The target is a DUF4177 domain-containing protein from Chloroflexota, or possibly one domain of it.

Target sequence: MQKWEYTWVYIPMVSGKGNLPEQLNMKLETGKRHWDVVEKHGREGWEMVSVTADTVSSGTKGLLYTFKRQL

Starting nanobody, numbered sequentially along the chain: QVQLQESGGGLVQAGESLRLSCAASGGTSSIYAMGWFRQAPGKEREFVASINWYGGSTYAMDFVKGRFTISRDNSKNTLYLQMNSLKPEDTAVYYCAASPIWSGTHLESLYDYWGQGTQVTVSS

Predicted starting complex, target first:
Amino acid sequence: MQKWEYTWVYIPMVSGKGNLPEQLNMKLETGKRHWDVVEKHGREGWEMVSVTADTVSSGTKGLLYTFKRQL
Amino acid sequence: QVQLQESGGGLVQAGESLRLSCAASGGTSSIYAMGWFRQAPGKEREFVASINWYGGSTYAMDFVKGRFTISRDNSKNTLYLQMNSLKPEDTAVYYCAASPIWSGTHLESLYDYWGQGTQVTVSS
């Protein structure tokens, strides 16, 4: 029986800073883009399952990525 | 560059308590999550607990749930780990770590900044 493990990554967004593709390429203070974290999961065998916007009345606070990987 | 300095380790008897501290300095506005890892002699480093730096949400592994509490003092940029009911198997070097993201993966590769570690030894 094929078994799966699941994980997630929450990436905070900067309100008012461009569209989603632009923010995915924005560099964090560490020099990494938040897209680099997503790509690292892909290289480690994780498949992205979903992306959900964490939206409140004041706007989108961040993106929640959900991943799965075969055990 | 973010710098992390642990303190509060030492030798204690089983059943006693310790509080670890981790002072963060240098560009701390880029930190979104902080956490504690530990490495026992001859074992791989393992995740213990983490906290969302701004919202305060926490996660802890089942093997420490109910005994260890992670917390933060925003005014001091300091992370804490309150360790109660210590057992000999809690003996390890404890590391403070920080990340620009919040993740359930708990892999050490997702943490960009690390302290030097502080030794905790629990005698039976």
């Amino acid at each position: 029986m094929q078994k799966w493990e699941y994980t997630w990554v929450y990436i905070p967004m900067v309100s008012g800073k461009g569209n989603l593709p632009e923010q995915l390429n924005m560099k964090l203070e560490t020099g990494k883009r938040h897209w680099d974290v997503v790509e690292k999961h892909g290289r480690e065998g994780w498949e992205m399952v979903s992306v959900t916007a964490d939206t409140v009345s004041s706007g989108t606070k961040g993106l929640l990525y959900t991943f799965k990987r075969q055990l | 560059q973010v710098q992390l300095q642990e303190s509060g380790g030492g030798l204690v008897q089983a059943g006693e308590s310790l509080r670890l501290s981790c002072a963060a300095s240098g560009g701390t506005s880029s930190i979104y999550a902080m956490g504690w890892f530990r490495q026992a002699p001859g074992k791989e480093r393992e995740f213990v607990a983490s906290i969302n730096w701004y919202g305060g949400s926490t996660y802890a592994m089942d093997f420490v749930k109910g005994r260890f509490t992670i917390s933060r003092d925003n005014s001091k940029n300091t992370l804490y780990l309150q360790m109660n009911s210590l057992k000999p198997e809690d003996t390890a070097v404890y590391y403070c770590a920080a990340s620009p993201i919040w993740s359930g993966t708990h892999l050490e590769s997702l943490y960009d900044y690390w302290g030097q570690g502080t030794q905790v030894t629990v005698s039976s």

All structures and outcomes here come from computation, and no affinity has been measured.

The first design makes the swaps S103H and G104I in the nanobody's CDR3. The starting sequence, our parent for now, has no reliable placement on the target, so neither old residue has a known partner. The pair is predicted to be deleterious. The variant cannot be placed either, leaving no contacts to explain why.

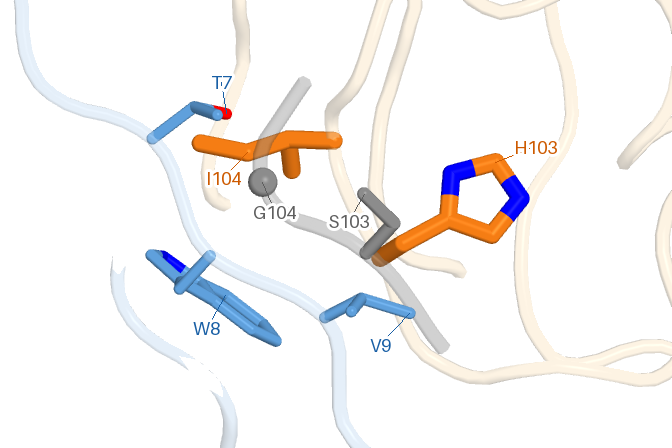
S103H and G104I are shown with target T7, W8 and V9, with old side chains in gray, new ones in orange and target residues in blue. The close-ups each come from a single predicted structure, whose polar contacts are dashed; only those that persist from model to model count as bonds in the text.

I101T and Y113L replace a hydrophobic and an aromatic CDR3 residue, both without assignable contacts. The change is predicted to be neutral. Docking remains uncertain, and the parent sequence stays.

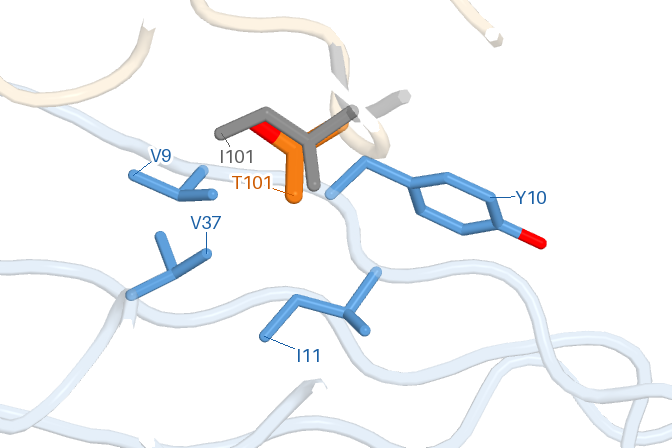
I101T is shown with target V9, Y10, I11 and V37.

G104N and S109H put larger polar side chains at two small CDR3 positions of the same parent. Predicted affinity is about the same, with no trustworthy pose, and neither swap is kept.

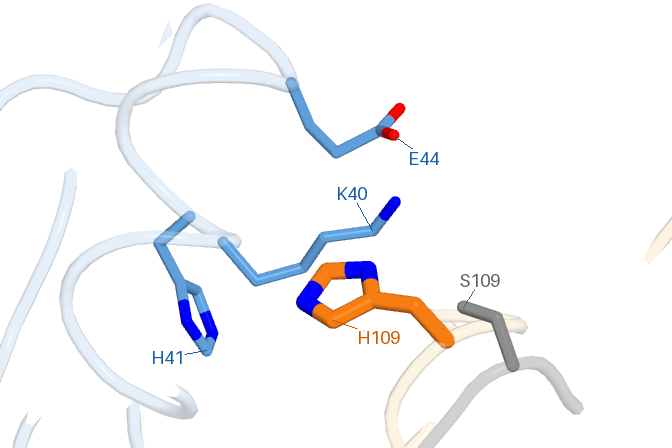
S109H is shown with target K40, H41 and E44.

S30L, in CDR1, is paired with Y113L, again at positions with no defined partners. This is computed to be neutral and is set aside. Without a credible complex, both results involving Y113L say little about what the tyrosine could do at an interface.

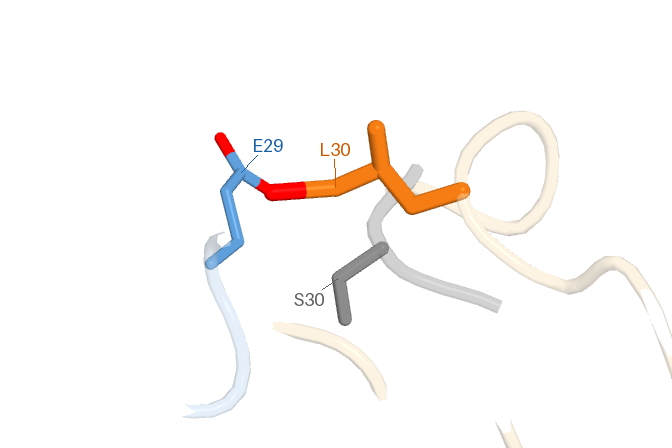
S30L is shown with target E29.

S103Q lengthens a polar side chain, while L110P constrains the backbone of the still unplaced CDR3. Together they are predicted to impair binding. No convincing pose emerges, and the parent stands.

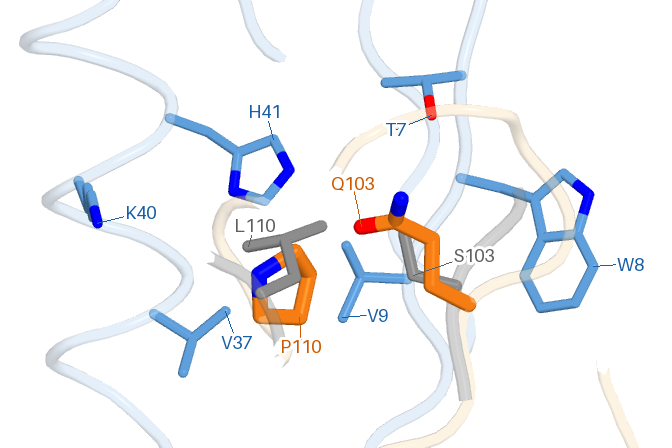
S103Q and L110P are shown with target T7, W8, V9, V37, K40 and H41.

G104P and T105H alter neighboring residues in that loop, trading flexible glycine for proline and threonine for an imidazole. The combination is computed to be unfavorable and is dropped. Proline may restrict the loop, but there is no dependable structure to check this against.

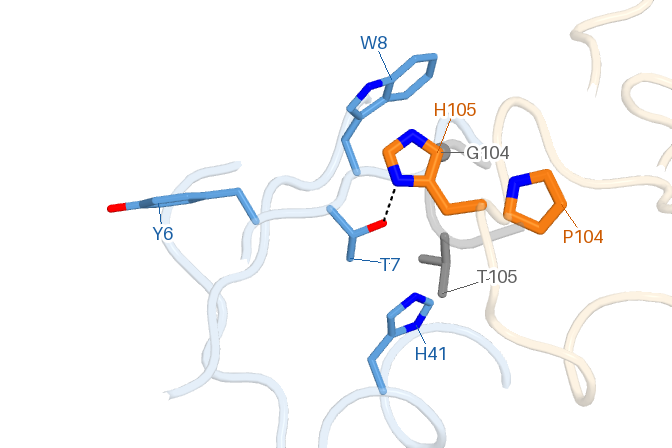
T105H and G104P are shown with target Y6, T7, W8 and H41.

S103Q returns with D112K, a charge reversal at another position whose partners are unknown. Predicted affinity falls, and the parent is retained. Both designs containing S103Q fare worse, though neither isolates it or docks convincingly.

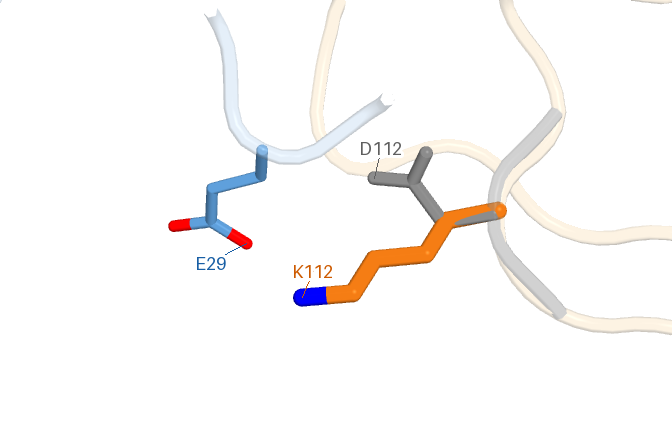
D112K is shown with target E29, with the old binder laid onto the new pose.

W102F shrinks an aromatic residue of the unplaced loop, this time alongside G104P. The design is predicted to be deleterious and is discarded. G104P has now accompanied two setbacks, but the pose is still too uncertain to show a cause.

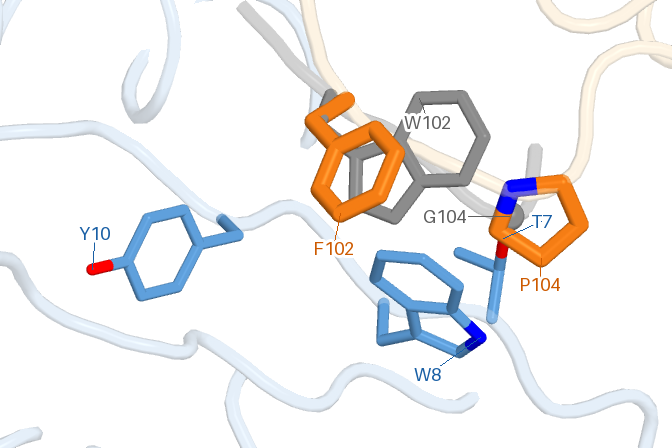
W102F and G104P are shown with target T7, W8 and Y10.

S30T adds a methyl group in CDR1, and P100D exchanges a CDR3 proline for an acid, neither old residue having established contacts. The pair is predicted to improve binding and becomes the parent sequence. A credible complex now appears. Nanobody T30 rests against target E29, while D100 packs against target L28 and T30, hydrogen bonds to that threonine and forms a salt bridge with K32. The charge pair plausibly anchors CDR3, and removing proline may free its backbone, although the two swaps cannot be judged separately.

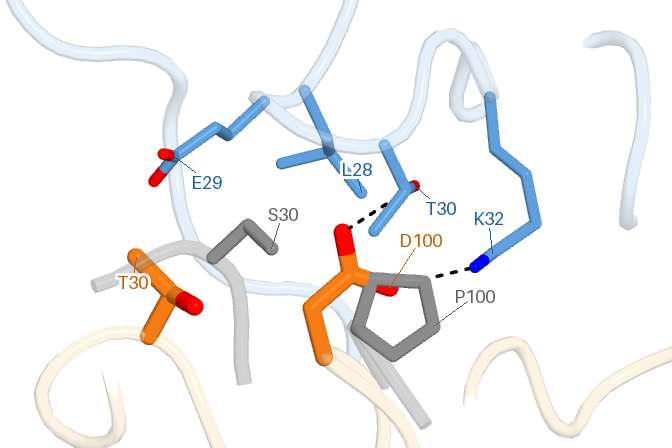
P100D and S30T are shown with target L28, E29, T30 and K32.

On this parent come Y54S and L110E. Y54, in CDR2, has no consistent contact, whereas L110 lies against V37 of the target helix. Predicted affinity rises, and both swaps carry forward. S54 also lacks a steady partner, but E110 hydrogen bonds to target T7 and H41 and packs against the histidine. A carboxylate seems to suit this polar spot between strand and helix.

The pose shifts too, so the gain may not be purely local. Nanobody L107 gains contact with target T7 and W46, and the two chains' T30 residues meet. Nanobody Y32 leaves target Y10 and P12, and D100 leaves L28.

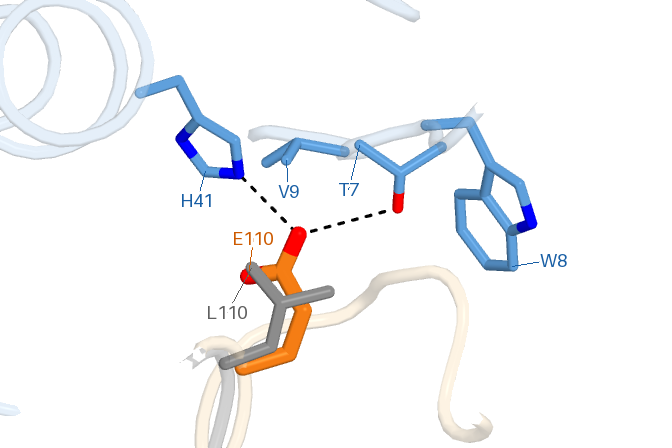
L110E is shown with target T7, W8, V9 and H41, with the old binder laid onto the new pose.

W102I and G104E change residues that pair with a target strand. W102 packs against Y10 and shares a backbone hydrogen bond with it, while G104 bonds to the backbone of W8. The design is computed to be favorable and takes over as parent. The backbone pairing survives, I102 touches both W8 and Y10, and E104 adds packing and further hydrogen bonding to W8. Isoleucine favors strand geometry and glutamate is less flexible than glycine, so either may steady the pairing while covering more of W8.

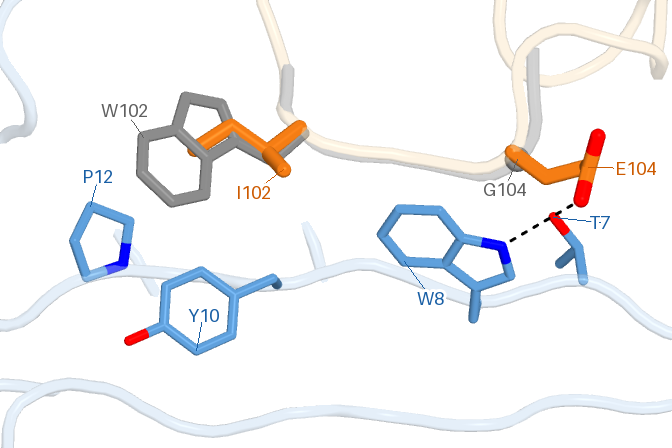
W102I and G104E are shown with target T7, W8, Y10 and P12.

L107K and D112Y come next. L107 sits against target T7 and W46, and D112 forms salt bridges with K32 and K40 but lies near the like charge of E44. The swaps are predicted to be beneficial, and both join the parent sequence. K107 preserves the leucine's contacts, presumably through its aliphatic stem, and reaches target E5 with a salt bridge. Y112 packs along K32 and K40. Nanobody I101 also gains contact with K32, and S109 hydrogen bonds to E44 and W46. The new charge pair and relief of repulsion near E44 may together outweigh the lost salt bridges.

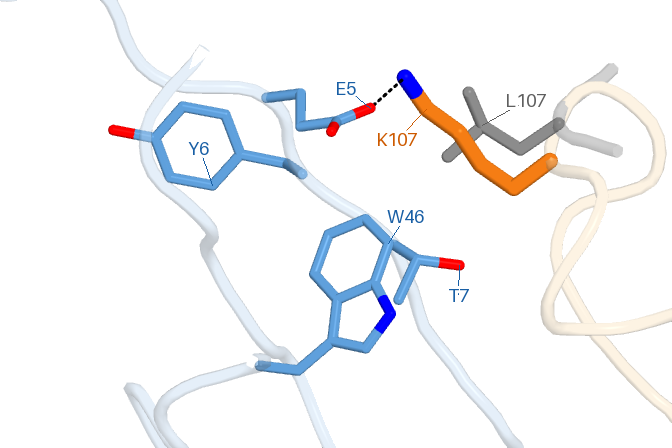
L107K is shown with target E5, Y6, T7 and W46.

D100W and S103A replace the aspartate that touches target T30 and pairs with K32, and a serine that rests on V9. Predicted affinity falls sharply, so the parent is unchanged. A103 still touches V9, W100 lies against L28 and V37, and nanobody I101 picks up target I11. However, K32 loses its salt bridge, its packing with I101 and Y112, and its hydrogen bond from nanobody Y113. The added hydrophobic contact apparently cannot replace that network.

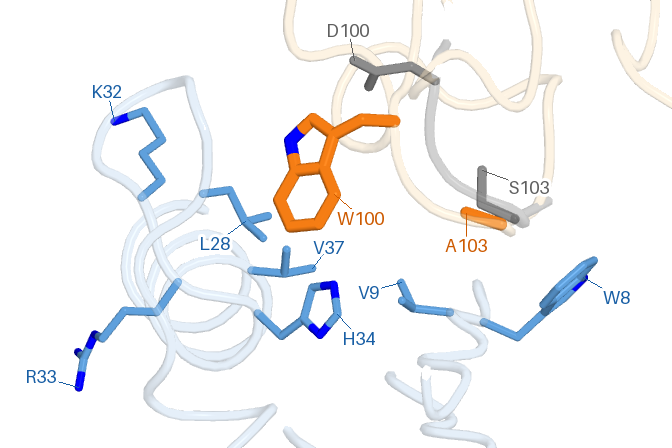
D100W and S103A are shown with target W8, V9, L28, K32, R33, H34 and V37.

D100N and S103G revisit those positions, removing the charge facing K32 and the side chain facing V9. This is predicted to be strongly deleterious and is not kept. Neither new residue holds a steady contact, K107 leaves target T7, and Y113 loses its bond to K32. Asparagine is close to aspartate in size, which points to charge, though glycine could also loosen the strand.

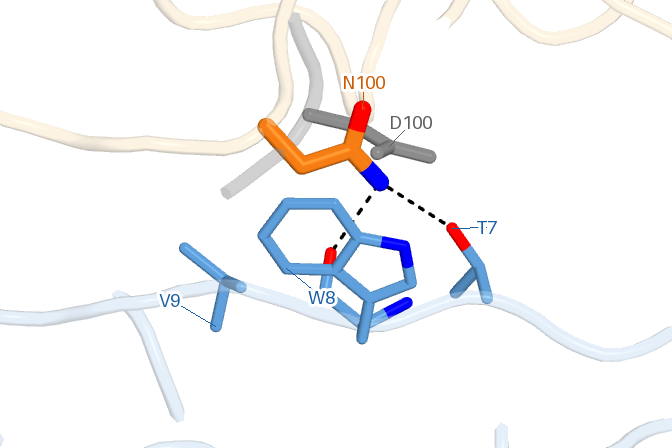
D100N is shown with target T7, W8 and V9, with the old binder laid onto the new pose.

T30S restores the original CDR1 serine where threonine only grazes target T30, and E110F replaces the glutamate bonded to T7 and H41. The pair is computed to be highly unfavorable and is dropped. F110 finds no stable partner, E104 loses its hydrogen bonds to W8, and I101 leaves K32. Nanobody S29 and S30 engage target E29, D100 bonds to target T30, and S103 bonds to the W8 backbone, evidently without compensating. Losing the polar anchor at 110 probably unsettles the loop.

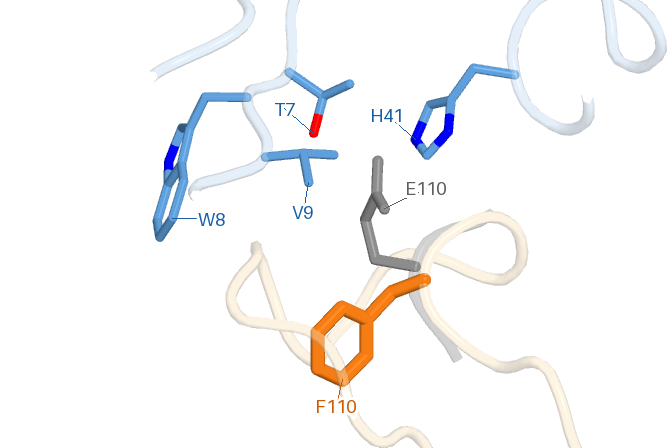
E110F is shown with target T7, W8, V9 and H41.

D100N is combined with E104A, altering the partner of K32 and the glutamate that packs against T7 and W8 and bonds to the latter. The design is predicted to impair binding severely, and the parent stays. A104 has no lasting contact, and I101 and Y113 let go of K32. N100 now bonds to the backbones of W8 and Y10, previously the partners of 104 and 102, suggesting that the loop has slipped out of register.

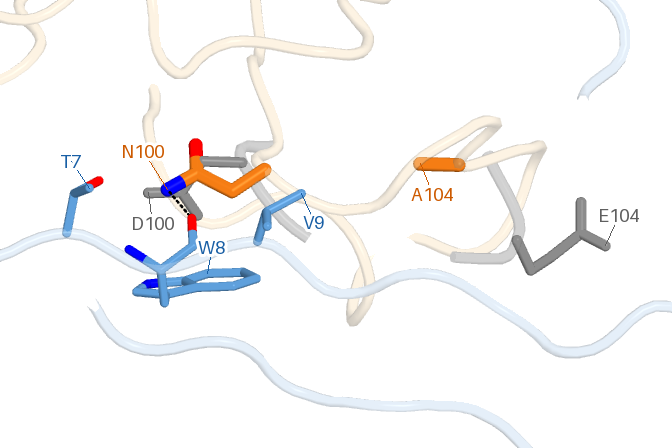
D100N and E104A are shown with target T7, W8 and V9, with the old binder laid onto the new pose.

I102Y and Y113S replace the isoleucine against target W8 and Y10 and the tyrosine bonded to K32. Predicted affinity drops steeply, and the design is discarded. No reliable pose remains, so a disturbed strand pairing cannot be distinguished from a weakened hold on K32.

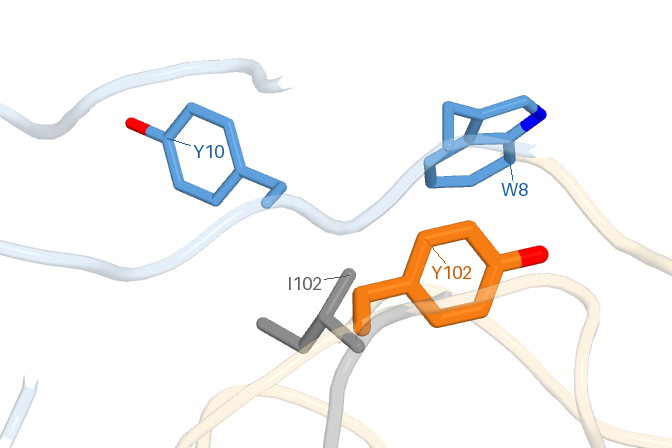
I102Y is shown with target W8 and Y10.

D100N and K107P change the residues that form salt bridges with target K32 and E5, the lysine also resting on T7 and W46. The result is computed to be very unfavorable, and the parent remains. The nanobody can no longer be placed with confidence, plausibly because both charge pairs are gone and proline constrains the loop.

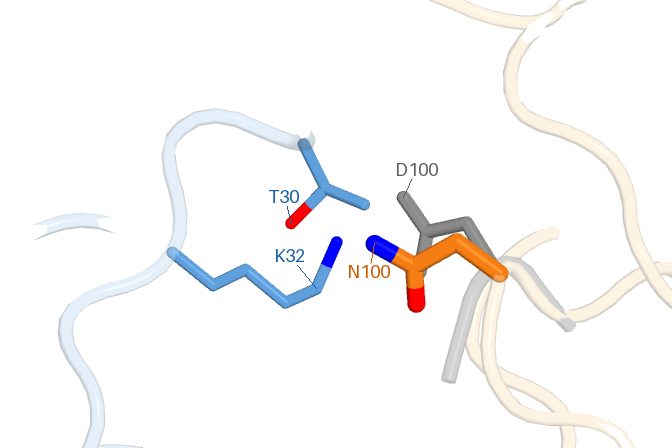
D100N is shown with target T30 and K32, with the variant laid onto the earlier design's pose.

I102Y is paired with Y112L, changing the contact with W8 and Y10 and the ring lying along K32 and K40. This is predicted to be strongly deleterious and is not adopted. The pose again becomes uncertain. I102Y is common to two such collapses, but each also removes a tyrosine from K32. Tryptophan at 102 docked in an earlier parent, so bulk alone is an unconvincing explanation.

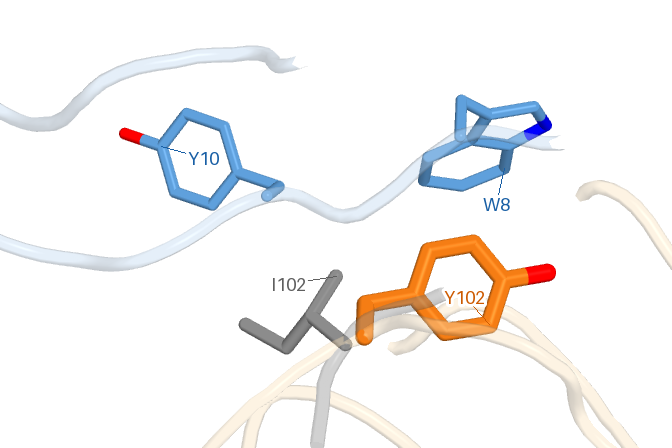
I102Y is shown with target W8 and Y10.

The best design is therefore the parent carrying S30T, Y54S, P100D, W102I, G104E, L107K, L110E and D112Y. Its predicted binding is far better than that of the start, with a confidently modelled interface.

Final sequence: QVQLQESGGGLVQAGESLRLSCAASGGTSTIYAMGWFRQAPGKEREFVASINWSGGSTYAMDFVKGRFTISRDNSKNTLYLQMNSLKPEDTAVYYCAASDIISETHKESEYYYWGQGTQVTVSS

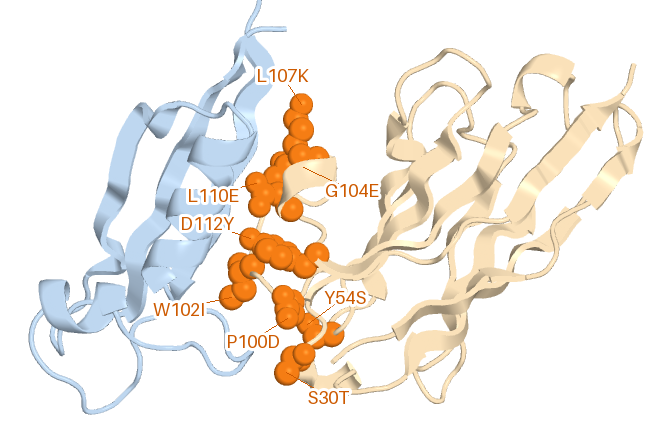
The whole final complex is shown with the target in pale blue, the binder in pale orange and side chains that differ from the start as orange spheres.

The predictions favor a CDR3 that pairs its backbone with target W8 and Y10, using isoleucine at 102 and glutamate at 104, while I101 and a small residue at 103 cover V9. Around target K32 they favor an acid at 100 and tyrosines at 112 and 113, with Y112 also lying along K40. Position 107 suits a long, positive side chain that crosses target T7 and W46 to reach E5. Position 110 suits a glutamate that bonds to T7 and H41, and S109 supplies a small polar partner for E44 and W46.

Because the swaps come in pairs, these individual preferences remain inferences. The predictions argue most consistently against losing the charge at 100. They also discourage tyrosine at 102, phenylalanine at 110, proline at 104, 107 or 110, and trimming away the side chains that hold W8, V9 and K32.